Side-chain substitutions in a minibinder against a methyltransferase domain-containing protein

The target was a methyltransferase domain-containing protein, with the sequence: MLREFLRSPADIGAVAPSSPKLAAAVTAPVPELGDPVVVELGPGTGVVTSIIEEQLSGRGRQLAIEANPRLADQLRWRCRKVEVLHADASALPQLLTERGLEKADVVVSGLPWASFSNDVQREILSAVSHVLAPDGAFTTFGYVHALRLSSALRFRELLHSTFEEVVPGRTVWRNLPPALVYHARRPRTTASHREAVVPASRASEGVADATTVG

The starting binder had the sequence: DEDYHREFIRFIRLFLREVRRSGNASDLFSSRGVPLLRELRSFFRRNGYSEEDLEEFMDGLRSAR

Predicted structure:
């Protein structure tokens, strides 16, 4: 699986199985109390799915959204207590409404953003922004070796234009490939979204600071 | 940028290729791999990564199967 993932330079953003350390990093915002609504996009083999299930211990709601029907079926078999939905991530608002839910408290993404067109990235992030509670958290990751590519920089810019707070976490070096988790909060309004697009130049000055802090 | 990505993925591919060939990465941590590991250390330092970051990365590579 991982070896085949790295066969092509162009497939750098392809989904790989999550390590325990990466899974812990992306699930960190899941509340220990209450009845949160937790959505997972692109669960793949279900490593993160199982960790969310354990963290919730029957609290709240857990939805796993998988566009690949074979992966969705495999996940249903492995994670029998989790509601697995075979659907496109862009349908997230409709999927919640159909279940009597309005907002998600946490959205965790294992999606291969670098493999998506800019339009698909925008469509999915718009869906996430629409359903994320004002005090909710969105986490996703990117592979460290690919973070400086134009496709990854575009995704990072889109994150900043979509959310008021975007923070890179500590790099998970024991993941292969190594991964960096983005934590995003406070979705912008449509007007705020356009006005609040901060030039990446200020963020790139902070990149050196982020690496020294890590 | 393109140089950073190309250089980093080169290390990852070399290690994974060795794991595929021999079932583990041990040869790359032997005397034969010293020049590559020296290059990797230099790469980490040039890019502002700590020695702890490097050791964590190396541990991940040693565990690869």

No experiment stands behind the structures or binding outcomes described here; all are computed predictions.

The first step changed phenylalanine 57 to methionine, in the binder's third helix. This was predicted to be a strongly affinity-reducing change. Phe57 had rested against the target's Trp173 and Pro178, whereas the variant could not be placed on the target with confidence. Methionine is hydrophobic but flexible, and probably could not replace a flat ring lying against tryptophan and proline. The starting design remained the incumbent, meaning the best design so far.

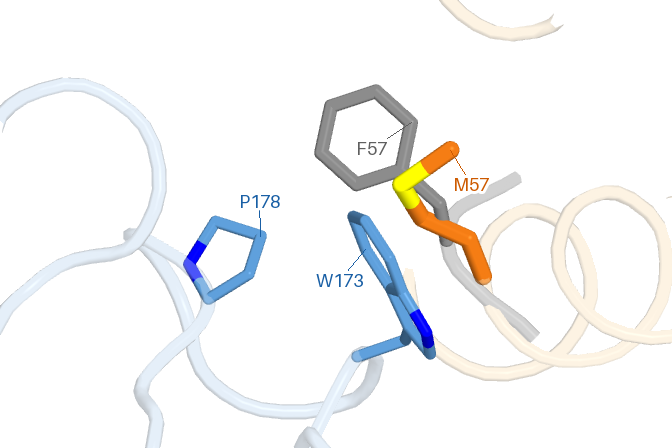
Phenylalanine 57 to methionine, overlaid on the earlier pose, with the old side chain gray, the new one orange, and the target's Trp173 and Pro178 blue. Only one of the repeated predictions is pictured each time, with dashes for its possible hydrogen bonds; the description keeps to bonds found in a majority of the models.

The next step changed asparagine 47 to arginine, in the second helix. Judged against the incumbent, the variant's predicted hold was far looser, and it was discarded. Asn47 had made a hydrogen bond to the target's Arg148, and no reliable binding arrangement emerged after the substitution. Repulsion between the neighboring arginines is a plausible cause.

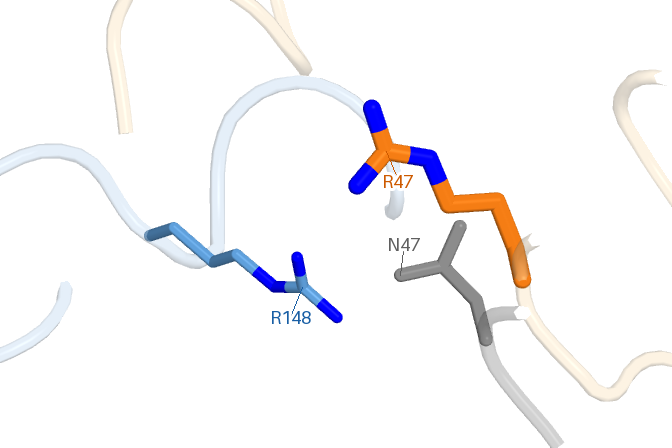
Asparagine 47 to arginine, beside the target's Arg148.

Arginine 13 to leucine followed, in the first helix. Predicted affinity stayed about level, so the incumbent stood. Arg13 had lain against the target's Pro9, while the leucine met the target's Phe5 instead. Exchanging one nonpolar partner for another apparently gained about as much as it lost.

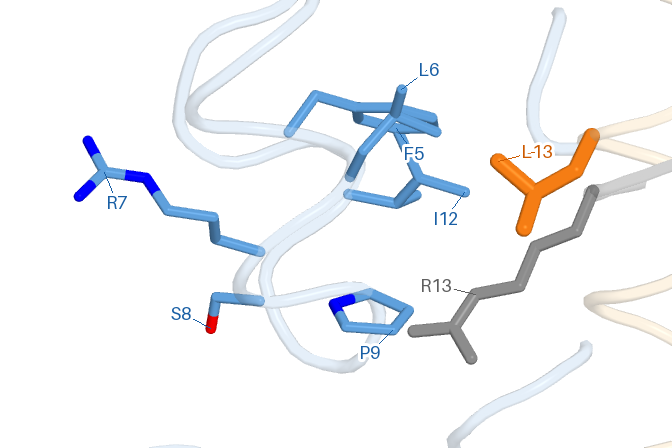
Arginine 13 to leucine, with target residues including Phe5, Pro9 and Ile12.

The fourth step changed histidine 5 to tryptophan, also in the first helix. In the modelled complex this substitution reduced affinity sharply, and it was dropped. His5 had fitted against the target's His145 and Leu149, but the variant had no dependable pose. The larger fused ring may have been too bulky for that space.

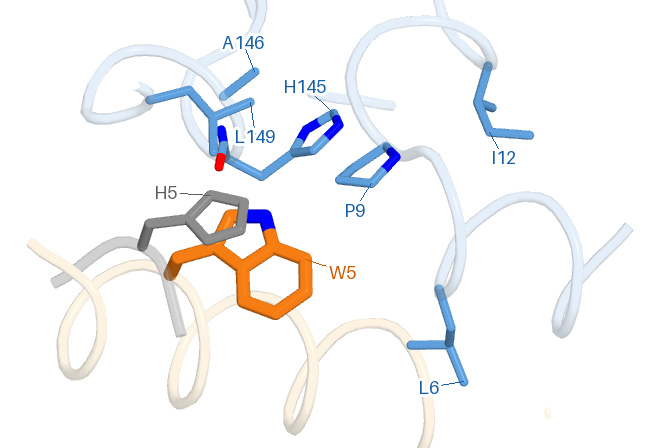
Histidine 5 to tryptophan, with target residues including His145, Ala146 and Leu149.

In the third helix, the next substitution was glutamate 56 to tryptophan. The computed hold was much looser than that of the incumbent, which was retained. Glu56 had lain along the target's Trp173 and Arg174 and formed a hydrogen bond to the Trp173 backbone. Tryptophan's side chain lacks both the charge and the hydrogen-bond acceptors of glutamate, which may be why no convincing complex was found.

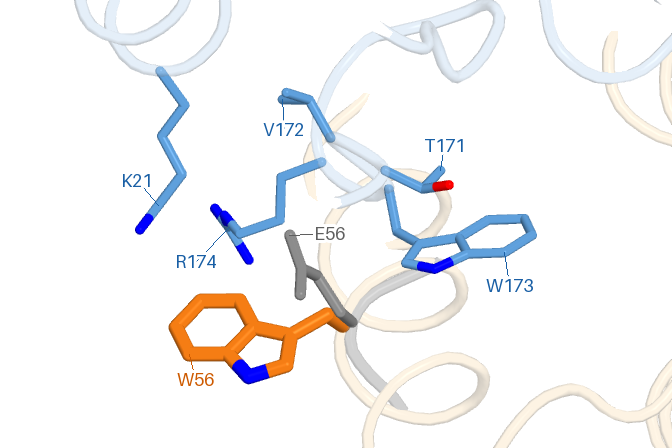
Glutamate 56 to tryptophan, overlaid on the earlier pose near the target's Val172, Trp173 and Arg174.

The sixth step changed phenylalanine 8 to glutamine, in the first helix. Predicted affinity fell steeply, and phenylalanine was kept. Its ring had touched the target's Val144, His145 and Trp173, bridging a helix and a loop. With glutamine the binder's placement became uncertain, presumably because a polar amide made a poor filling for this largely nonpolar site.

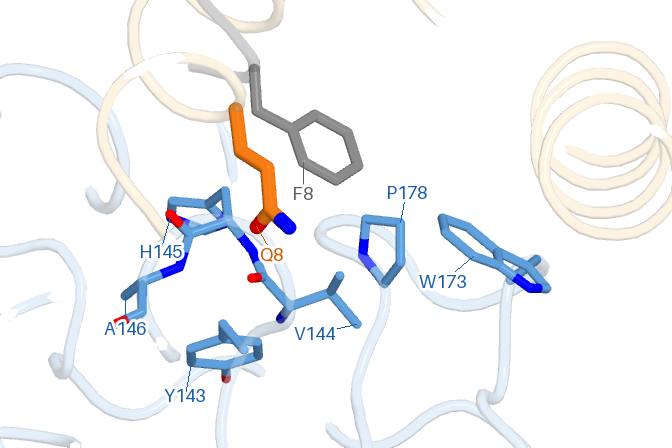
Phenylalanine 8 to glutamine, overlaid on the earlier pose near the target's Val144, His145 and Trp173.

Serine 63 to glutamate came next, near the end of the third helix. It was predicted to be an affinity-enhancing change, and the variant became the incumbent. Ser63 had only grazed the target's Arg174, whereas the longer, negatively charged glutamate formed a salt bridge with it. The binder's Asp59, a salt-bridge partner of that arginine in the starting design, now packed against it. The added reach and complementary charge probably accounted for the gain.

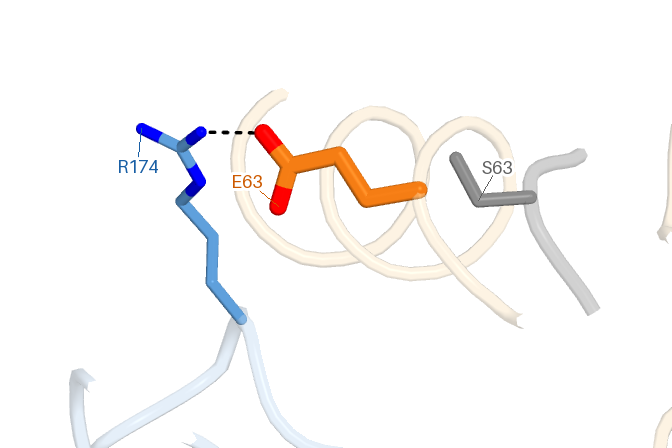
Serine 63 to glutamate, beside the target's Arg174.

With Glu63 in place, the eighth step changed isoleucine 9 to serine, in the first helix. The modelled hold was firmer than the incumbent's, and Ser9 was carried forward as well. Ile9 had pressed against the target's Ile12 and His145, which the small serine merely brushed. Reduced contact does not itself explain an improvement. The branched side chain might have crowded the site, but that is conjecture.

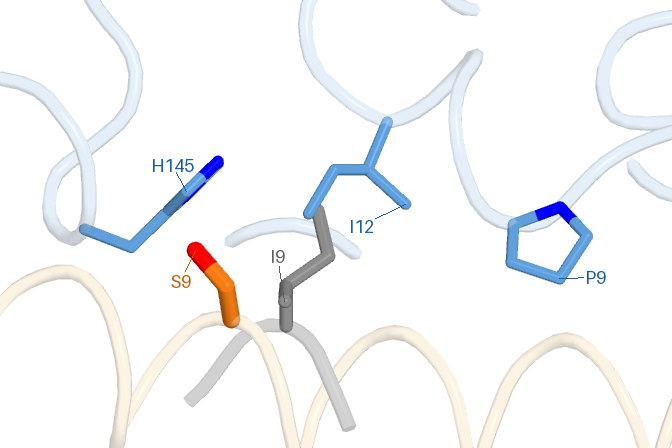
Isoleucine 9 to serine, with the target's Pro9, Ile12 and His145.

The following step changed aspartate 59 to glutamate, in the third helix. Expected affinity stayed roughly level with the new incumbent, and aspartate was retained. Both side chains lay against the target's Arg174. The substitution preserved the charge, and the extra length seemed to offer nothing useful.

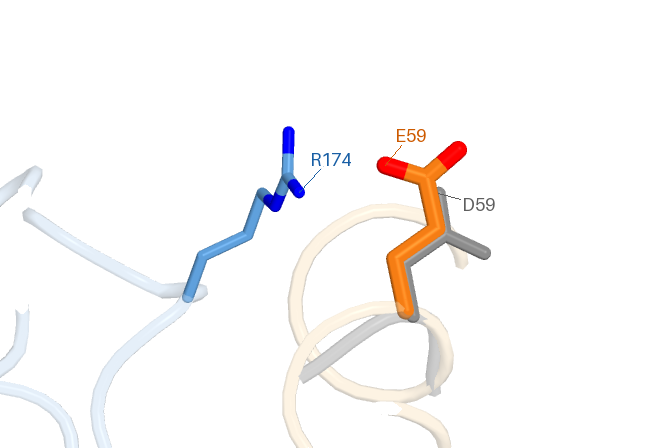
Aspartate 59 to glutamate, beside the target's Arg174.

The tenth step changed arginine 17 to alanine, in the first helix. The change was computed to be essentially affinity-neutral and was not adopted. Neither residue made a lasting contact with the target, which probably explains why a long, charged side chain could be removed so cheaply.

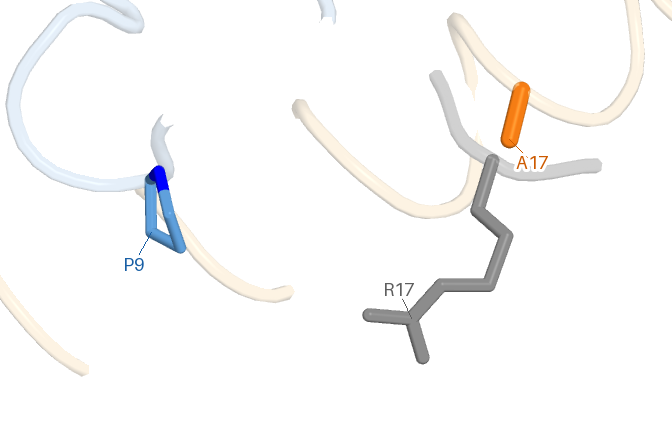
Arginine 17 to alanine, with the target's Pro9.

Arginine 65 to valine then altered the binder's C-terminal residue. The predicted hold was looser than the incumbent's, so arginine stayed. Arg65 had made only glancing contact with the target's Leu2, and valine made no persistent contact. So faint an interaction does not readily explain the loss.

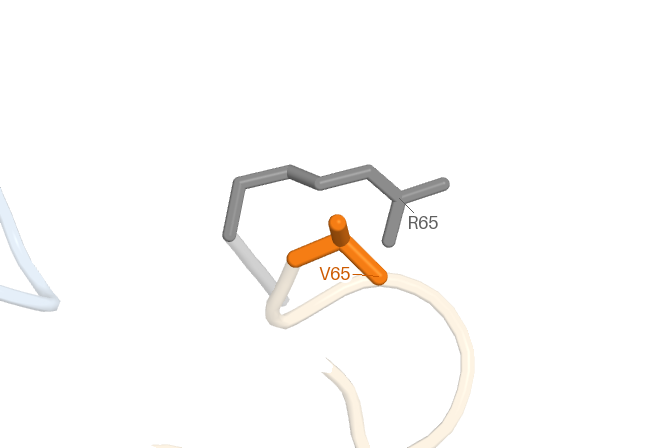
Arginine 65 to valine, with no target residue near enough to be drawn.

The twelfth step changed arginine 13 to asparagine. Modelled affinity remained about level, leaving the incumbent in place. In that design Arg13 rested against the target's Ile12, whereas asparagine only skimmed the target's Phe5 and Ser8. The binder also shifted, and its own Ile12 lost its packing against the target's Ile12. Together with the leucine result, this suggested that no particular contact at position 13 was essential.

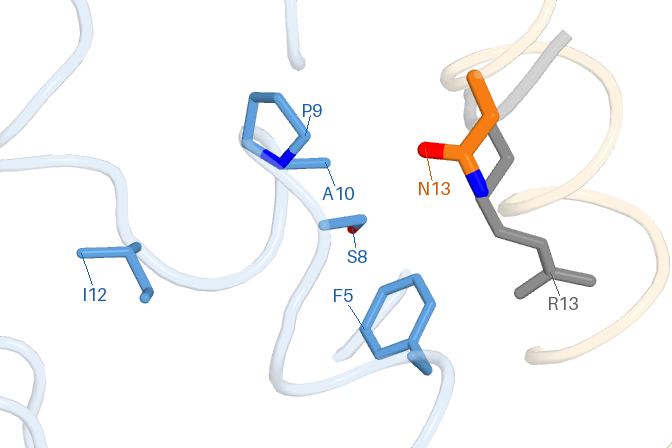
Arginine 13 to asparagine, with target residues including Phe5, Ser8 and Ile12.

Next came aspartate 59 to serine. This was predicted to be close to affinity-neutral, and the incumbent was unchanged. Where aspartate had packed against the target's Arg174, serine made a hydrogen bond to it. Since aspartate, glutamate and serine fared alike, negative charge seemed dispensable here, at least with the binder's Glu63 present.

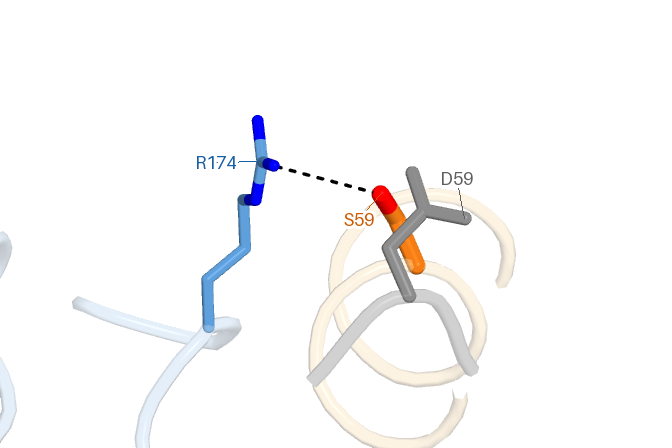
Aspartate 59 to serine, beside the target's Arg174.

The fourteenth step changed leucine 61 to aspartate, in the third helix. Against the incumbent, the expected hold was far looser, and the variant was set aside. Leu61 had made hydrophobic contact with the target's Leu176, and the variant yielded no trustworthy pose. Burying a carboxylate against leucine would strip away its water without supplying a polar partner, a likely reason for the loss.

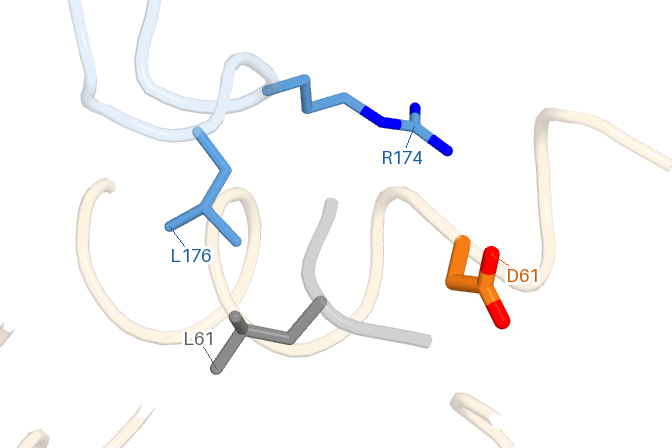
Leucine 61 to aspartate, overlaid on the earlier pose near the target's Arg174 and Leu176.

The fifteenth step changed glutamate 56 to proline. Predicted affinity fell far below the incumbent's, and glutamate was kept. Glu56 had still been lying against the target's Trp173 and Arg174, while the variant could not be positioned reliably. Proline may have distorted the third helix, although the similar result with tryptophan suggested that losing glutamate itself also mattered.

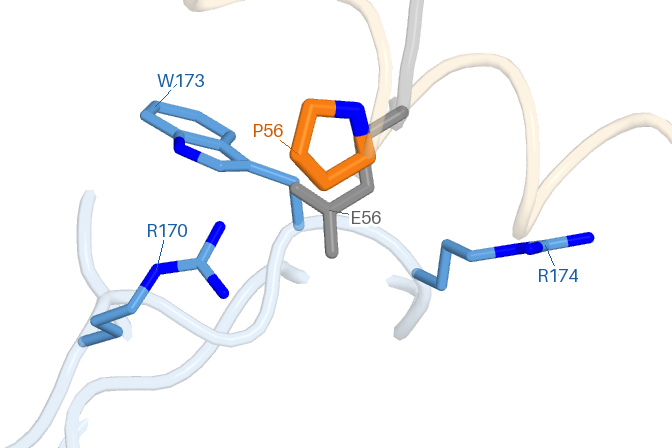
Glutamate 56 to proline, overlaid on the earlier pose near the target's Arg170, Trp173 and Arg174.

The best design overall combined serine 63 to glutamate with isoleucine 9 to serine. It was predicted to bind far better than the starting design, with a confidently modelled interface.

Its sequence was: DEDYHREFSRFIRLFLREVRRSGNASDLFSSRGVPLLRELRSFFRRNGYSEEDLEEFMDGLREAR

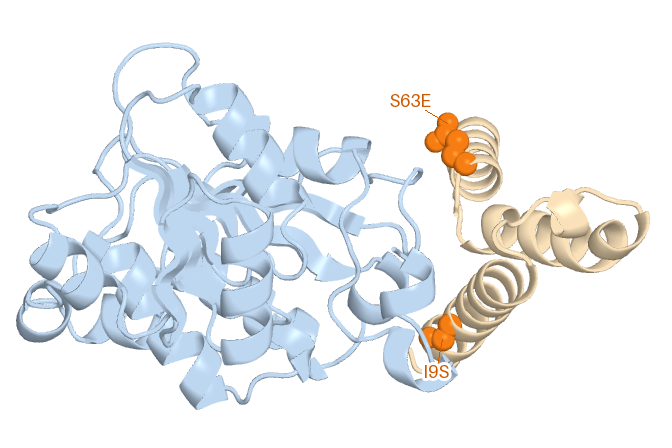
The whole final complex, with the target pale blue, the binder pale orange, and the substituted binder side chains Ser9 and Glu63 as orange spheres.

The predictions favored a binder that covered the target's loop from Trp173 to Pro178 with aromatic and aliphatic side chains. The binder's Phe8 and Phe57 met the target's Trp173, and its Leu61 met the target's Leu176. Polar replacements at 8 and 61 were strongly disfavored, as was even the nonpolar methionine at 57. The binder's Ile12, Phe15, Leu16, Phe44 and Tyr49 also lined this loop, though their importance was not tested.

Around that core, the predictions favored glutamate at binder positions 56 and 63, next to the target's Arg174. Near the target's His145, they preferred histidine to tryptophan at position 5 and serine to isoleucine at position 9. Tryptophan or proline at 56, arginine at 47 and valine at 65 were choices to avoid. Binder positions 13, 17 and 59 tolerated the substitutions tried, and appeared to offer the most freedom without loss of predicted affinity.